# Mutating a minibinder against a dioxygenase ferredoxin subunit

The target was the 3-phenylpropionate/trans-cinnamate dioxygenase ferredoxin subunit from Pseudomonadota.

Target sequence: MTNWIDVAPVGEFEPNTCQSITTEDGTEIAVFNLDDGFYAVEDACPHDYKTLSGGKIEGDQIVCPWHGARFHIKTGDVLSAPAHEGIATFSTRVEKEMVQVAWDDE

Starting minibinder: GPPVEIRIRAERIGQLYILVIRAIENGRPELVGRMQLTEDEYRYLKSLPEAEADVAARRLFRERGHDIVTAPLSSGRTITVDLR

A model of the two together, with the target as the first chain:
């Protein structure tokens, strides 16, 4: 079942920042306000399992603040060591001025 | 302190199949281990009874070089998961 989780009102979501949320099962999701829309990724570096949401946003890349692994925000692809795996991505939408992220439970 | 439960499960997260290790302290799960699975590995683990799935999952972690996982929890405690 797909649930839409509220992240932040559009007007309160500053450009070129991210906000994170945590699902009930403990999945952390980082949502980014980029030039061309909102994008959501798994907020965990596969290298050390720490969050990415405190890292630097460089174009379409997020740089892990702990060891500098880079991930493509729109695709989840790993782009640099020390990570060797990509991260999950999630659908986003704006509904009634609210940025939302899709989360599938079963 | 209070006991910390370790849960190892194959999960579908977004577009990925991921084997996750979560530490549950006071009902709050935290990610302490993670590796991507192929679809075949995911389906295999999901086909097994829970106890057998746990054993197989631990073996998969070991095969990829993860014998012991040590992680700090948000509570300040450090957890060690022995996958050997």
């Amino acid at each position: 079942m797909t649930n839409w989780i509220d992240v932040a009102p559009v007007g309160e979501f500053e450009p070129n920042t991210c906000q994170s949320i945590t699902t009930e099962d403990g999945t952390e999701i980082a949502v980014f306000n980029l030039d061309d829309g909102f994008y959501a990724v798994e907020d965990a570096c596969p290298h050390d399992y720490k969050t990415l949401s405190g890292g630097k946003i460089e174009g379409d890349q997020i740089v892990c603040p702990w060891h500098g692994a880079r991930f493509h925000i729109k695709t989840g692809d790993v782009l640099s060591a020390p990570a060797h795996e990509g991260i999950a991505t999630f659908s986003t939408r704006v509904e009634k001025e609210m940025v939302q992220v899709a989360w599938d439970d079963e | 302190g209070p006991p910390v439960e370790i849960r190892i499960r194959a999960e579908r997260i977004g577009q990925l199949y991921i084997l996750v290790i979560r530490a549950i302290e006071n009902g709050r799960p935290e990610l302490v281990g993670r590796m991507q699975l192929t679809e075949d590995e995911y389906r295999y683990l999901k086909s097994l009874p829970e106890a057998e799935a746990d054993v197989a999952a631990r073996r998969l972690f070991r095969e990829r070089g993860h014998d012991i996982v040590t992680a700090p929890l948000s509570s300040g405690r450090t957890i060690t998961v022995d996958l050997r």

All structures and binding outcomes here were computed predictions, not experimental measurements.

## Step 1: G14I/P29D

Binder G14, in a loop, grazed target A88, T89 and F90, while P29 in strand 4 rested against target D25 and G26. The modelled interface deteriorated sharply, and the starting design remained the running best. No reliable pose emerged. Aspartate may have repelled D25, or isoleucine may have crowded the loop.

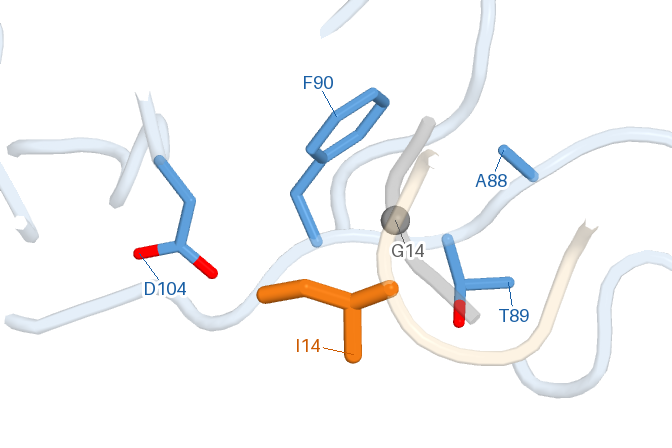
G14I laid onto the earlier pose near target A88, T89 and F90, with the old side chain gray, the new one orange and target residues blue. These views use one predicted model apiece and draw its polar contacts as dashes; only those that persist from model to model count as bonds in the text.

## Step 2: Q36R/D67T

Binder Q36 in strand 4 hydrogen-bonded through its backbone to target E85; loop residue D67 had no lasting target contact. The variant was expected to be a much weaker binder and was dropped. It could not be placed with confidence, leaving it unclear which mutation did the damage.

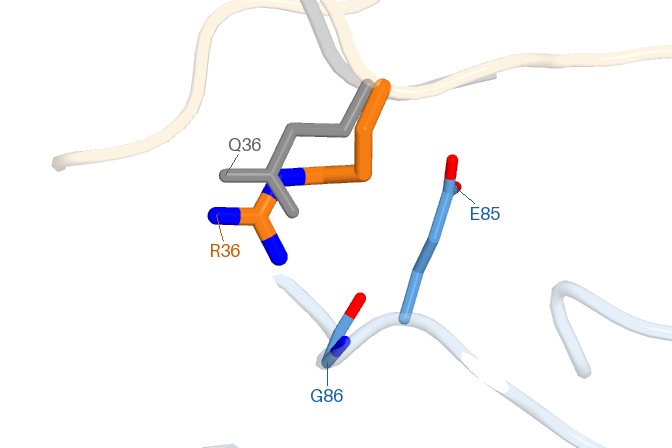
Q36R overlaid on the earlier pose, beside target E85 and G86.

## Step 3: G33F

In binder strand 4, G33 only brushed target Y49. With phenylalanine there, the modelled interface deteriorated greatly, so glycine stayed.

F33 packed against Y49, and binder R22 gained packing and a salt bridge with target D25. Binder R34 added a backbone hydrogen bond to Y49 but came away from target P46. The rigid ring may have fitted awkwardly, though the contacts did not explain so large a decline.

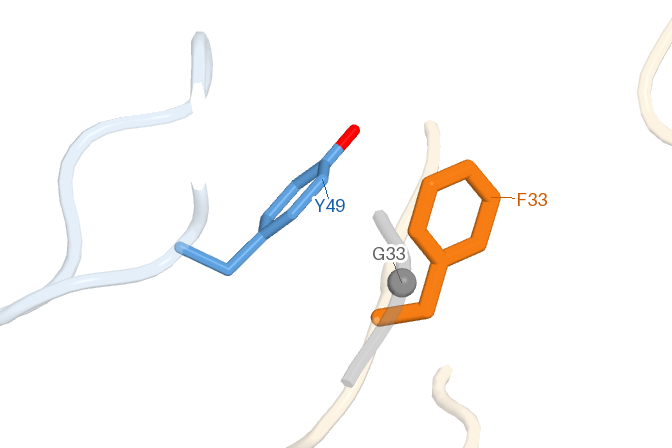
G33F next to target Y49.

## Step 4: R22K/Q36F

From strand 3, binder R22 hydrogen-bonded to target T27 and the backbone of D25 and G26, while the binder's Q36 backbone bonded to target E85. Much weaker binding was predicted, and neither mutation was kept. Without a dependable pose, the effect of the shorter basic side chain could not be separated from that of the new ring.

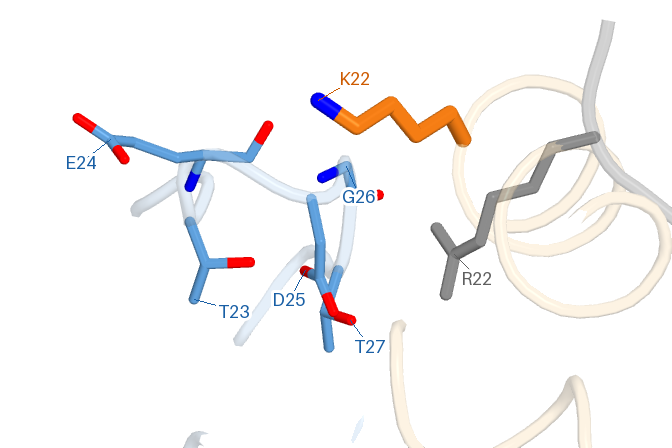
R22K on the earlier pose, with target D25, G26 and T27.

## Step 5: Q15N/R22Y

Binder loop residue Q15 lay against target A88 and hydrogen-bonded to T89; binder R22 bonded to target D25, G26 and T27. The modelled interface deteriorated, and the pair was set aside.

N15 packed against T89 and added a backbone-to-backbone hydrogen bond with it. Y22 held no steady contact, and binder R34 lost its contacts with target P46 and G86. Removing the hydrogen bonds of arginine 22 seemed the likelier cost.

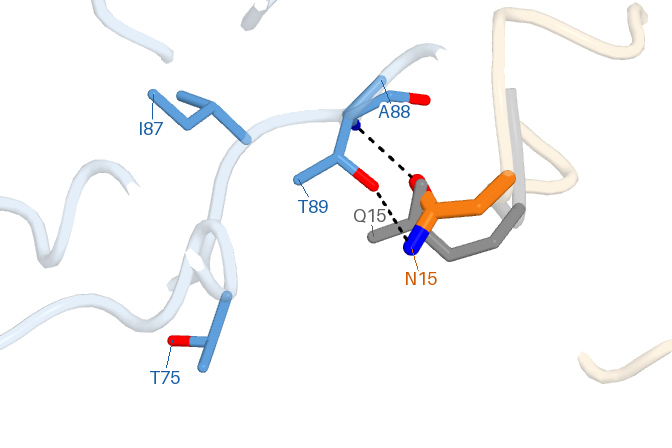
Q15N near target I87, A88 and T89.

## Step 6: P29V/L31K

Along binder strand 4, P29 packed against target D25 and G26, and L31 against target Y49. This pair was expected to make a far weaker binder and was discarded.

K31 formed a salt bridge with target E42 but left Y49, and V29 scarcely reached D25. Binder R22 lost its bond to target T27, while binder R34 traded packing against target P46 for a backbone bond to Y49. The added charge pair apparently could not replace the lost packing.

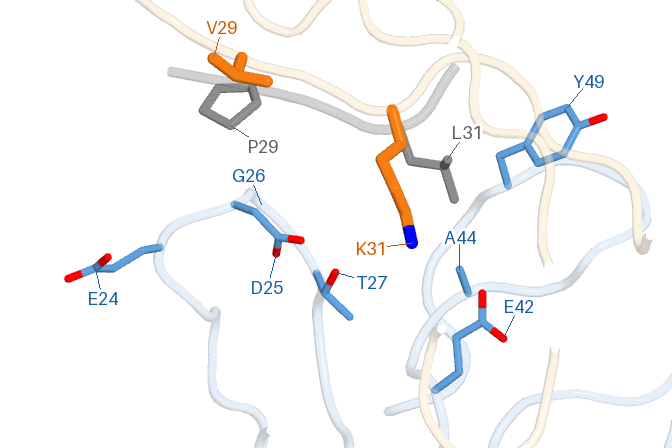
L31K and P29V with target D25, G26, E42 and Y49.

## Step 7: H66F

H66 sat in a binder loop without any persistent target contact. The modelled interface deteriorated severely, and histidine was retained. There was no trustworthy pose, and the contacts offered no explanation; an effect on the binder's own fold was one possibility.

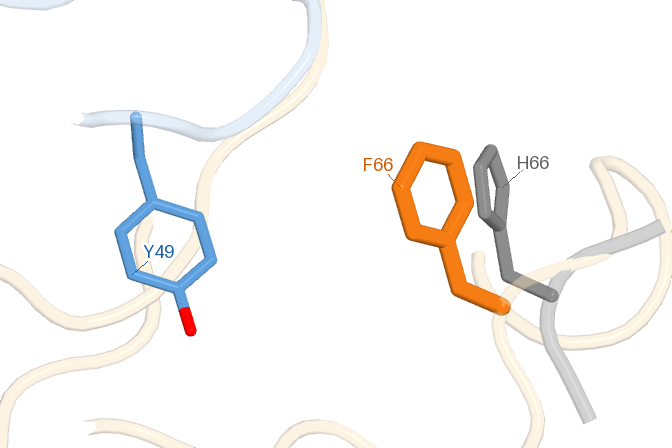
H66F shown with target Y49.

## Step 8: Q15N

Binder Q15, which touched target A88 and hydrogen-bonded to the backbone and side chain of T89, was now mutated alone. The modelled interface improved, making this variant the running best.

N15 kept those bonds, shifted its packing to T89 and added a backbone-to-backbone bond with it. Being one methylene shorter, asparagine probably let the main chains approach more closely. This also pointed to R22Y as the liability in step 5.

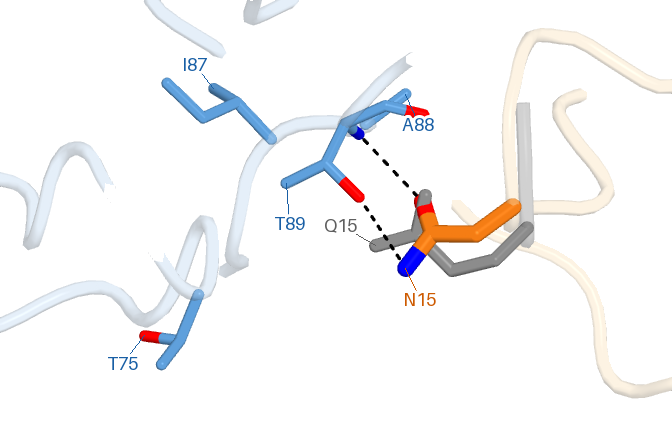
Q15N alongside target A88 and T89.

## Step 9: Q36I/R64E

Target E85 accepted a hydrogen bond from the backbone of binder Q36 and was lightly touched by binder R64 in helix 2. Predicted binding was essentially unchanged, so the running best stood.

I36 preserved the backbone bond and packed against E85, whereas E64 made no stable contact. Neither original side chain appeared essential, although opposing effects might have cancelled.

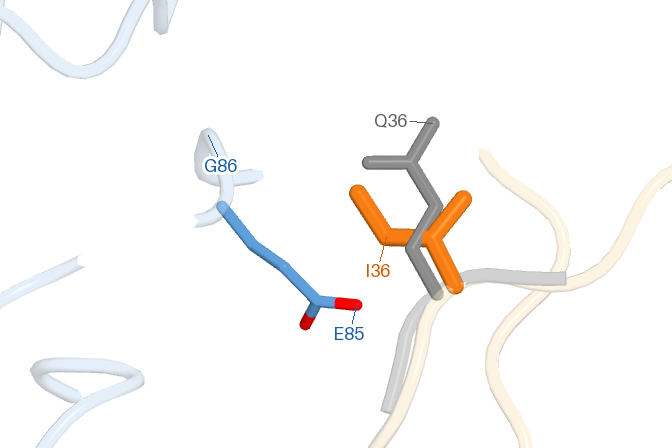
Q36I beside target E85 and G86.

## Step 10: N15Q/L16F

Binder N15 was bonded to target T89, and its strand 3 neighbour L16 nestled against target I87 and A88. The result was expected to be a much weaker binder and was not carried forward.

Q15 returned to A88 and kept only its bond to the T89 backbone, while F16 spread across target G86, I87 and A88. Binder R34 lost target P46, and binder Q36 lost its bond to target E85. Undoing step 8 probably contributed, and the larger ring may have displaced strand 4.

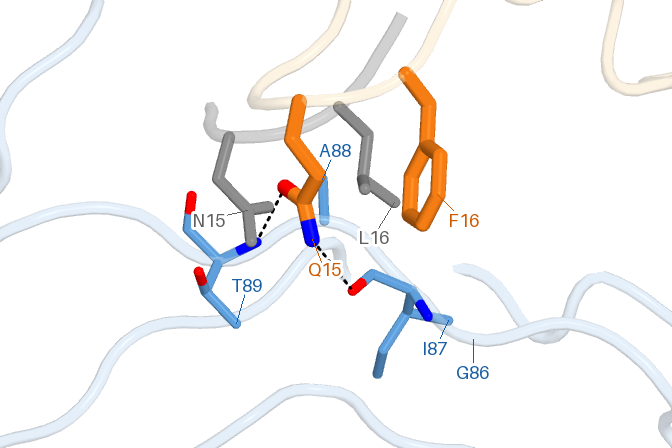
N15Q and L16F along target G86, I87, A88 and T89.

## Step 11: E11R/V20P

In strand 2, binder E11 held its negative charge close to that of target D25; V20 in strand 3 had no regular target contact. A stronger binder was predicted, and both mutations joined Q15N in the running best.

R11 formed salt bridges with target D25 and E106, packed against W103 and E106, and hydrogen-bonded to the D104 backbone. Binder P20 stayed out of contact, and binder Q36 lost its bond to target E85. Turning repulsion into attraction was the likely benefit, although neither mutation was tested alone.

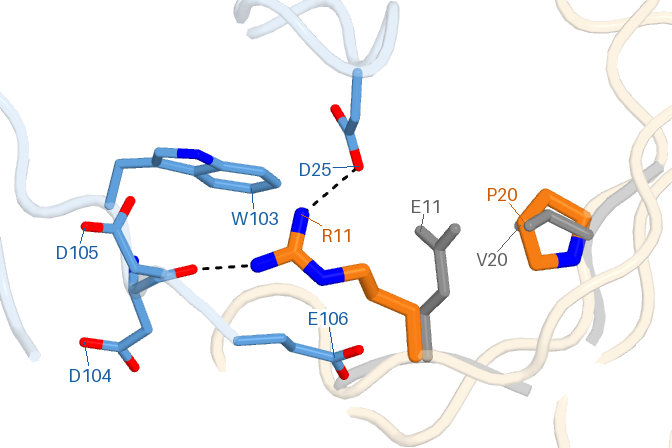
E11R and V20P with target D25, W103, D104 and E106.

## Step 12: I18L/G33M

Binder I18 in strand 3 lacked a steady target contact, and G33 only skimmed target Y49. With this pair the modelled interface improved, and both entered the running best.

M33 packed against Y49, binder R34 gained a backbone bond to that tyrosine, and L18 just reached target E42. A hydrogen bond from binder Y42 to target E106 disappeared. Flexible methionine may have settled against Y49 more easily than phenylalanine had, but I18L could also have contributed.

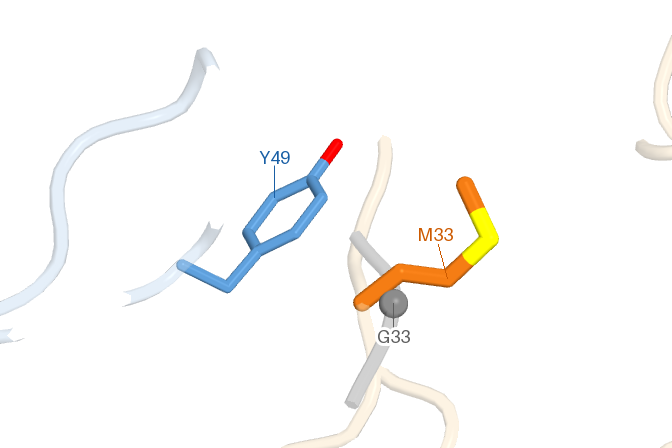
G33M beside target Y49.

## Step 13: R11V/R34G

Binder R11 paired with target D25 and E106. In strand 4, binder R34 formed salt bridges with target E42 and E85, packed against Y49, and hydrogen-bonded to Y49 and G86. Predicted binding fell steeply, and both arginines were retained. No credible pose remained, plausibly because valine and glycine offered these acidic patches neither charge nor reach.

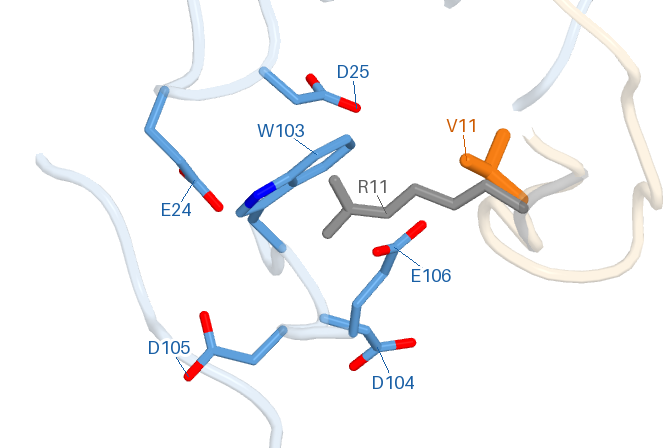
R11V superimposed on the earlier pose, near target D25, W103 and E106.

## Step 14: R22K

By now, binder R22 had packing and a salt bridge with target D25, besides its hydrogen bonds to D25, G26 and T27. The modelled interface held roughly level, and the running best kept arginine.

K22 retained only a bond to the D25 backbone. A long, positive donor seemed sufficient, at least with binder R11 also engaging D25. This cast some suspicion on Q36F in step 4, though that background differed.

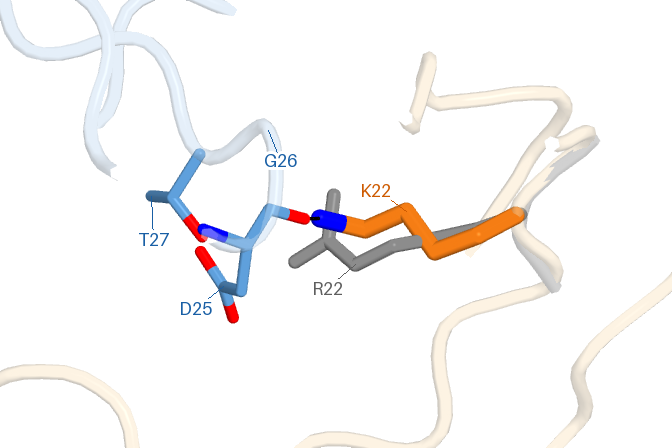
R22K facing target D25, G26 and T27.

## Step 15: R22N/R34I

Binder R22 engaged target D25 through T27, while binder R34 contacted target E42, Y49, E85 and G86. The variant was expected to bind far more weakly and was rejected. Its placement on the target was uncertain. As in step 13, losing the R34 salt bridges was a plausible cause, but each time another arginine was removed too.

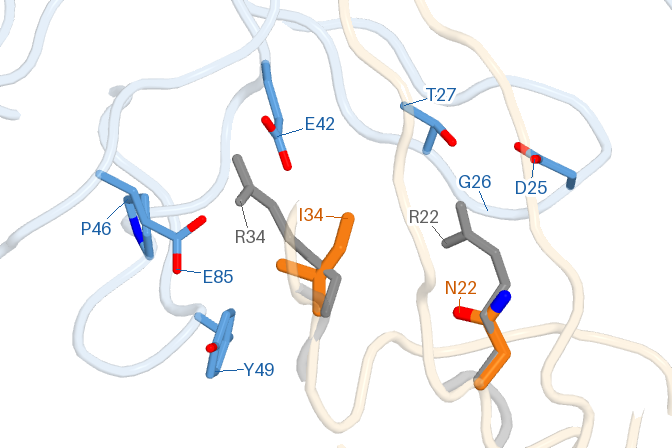
R34I and R22N laid onto the earlier pose, with target D25, E42, Y49 and E85.

## Step 16: L31Y/M33W

Binder L31 and M33 both leaned on target Y49 from strand 4. Making them aromatic caused a large deterioration in the modelled interface, and the running best was unchanged.

Y31 left Y49 and hydrogen-bonded to target E42, while W33 still packed against Y49. Together with steps 3 and 6, this suggested that reaching E42 was a poor trade for leucine's packing, and that position 33 accommodated rings badly.

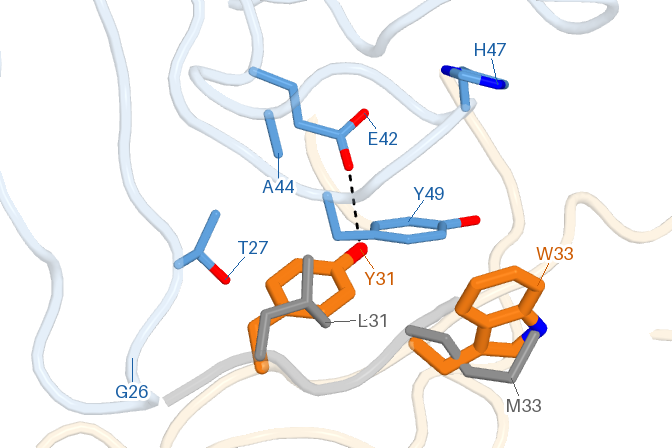
L31Y and M33W near target E42 and Y49.

## Step 17: R9Y/R11N

Binder R9 in strand 1 made glancing contact with target E106, and binder R11 engaged target D25, W103, D104 and E106. A weaker binder was expected, so neither mutation was adopted.

Y9 had no sustained contact, and N11 only grazed D25 and E106. Short, neutral asparagine probably could not replace arginine's salt bridges and packing, though R9Y also removed a nearby positive charge.

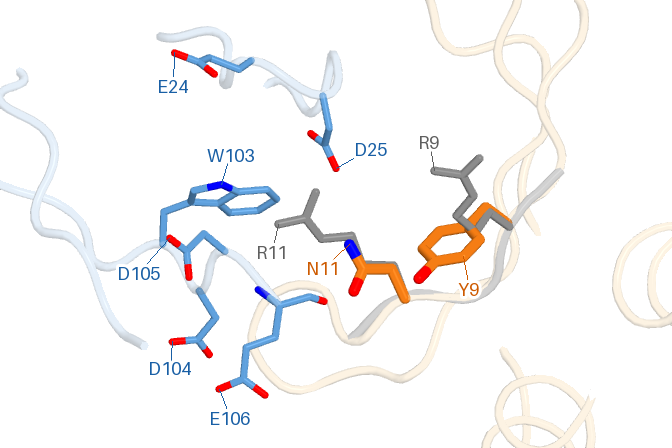
R11N and R9Y with target D25, W103 and E106.

## The final design and what the target favors

The overall best came from step 12 and carried E11R/Q15N/I18L/V20P/G33M. Its interface was modelled with confidence, and it was expected to be a much stronger binder than the starting design.

Final sequence: GPPVEIRIRARRIGNLYLLPIRAIENGRPELVMRMQLTEDEYRYLKSLPEAEADVAARRLFRERGHDIVTAPLSSGRTITVDLR

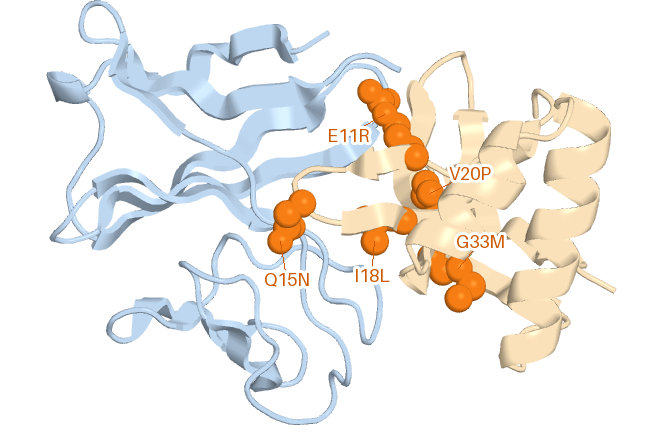
The whole final complex, with the target pale blue, the binder pale orange and side chains that differ from the start as orange spheres.

The predictions favored long, positive binder side chains facing the target's acidic patches: arginine at 11 for D25 and E106, arginine at 34 for E42 and E85, and arginine or lysine at 22 for the D25 backbone. They also favored asparagine at binder position 15, pairing backbones with target T89, the only gain isolated to a single mutation.

Around these polar contacts, the preferred packing came from nonaromatic, nonpolar side chains: binder L31 and M33 on target Y49, L16 on target I87 and A88, and P29 on target D25 and G26. Binder I13 lay against target F90 and W103 but was never varied.

The predictions argued against acidic residues near target D25, short neutral replacements for the interface arginines, and polar substitutes for binder L31. They also disfavored phenylalanine at binder positions 33 and 66, tyrosine at 22 and possibly rings at 16 and 36. Many of these cautions rested on paired mutations and so remained inferences.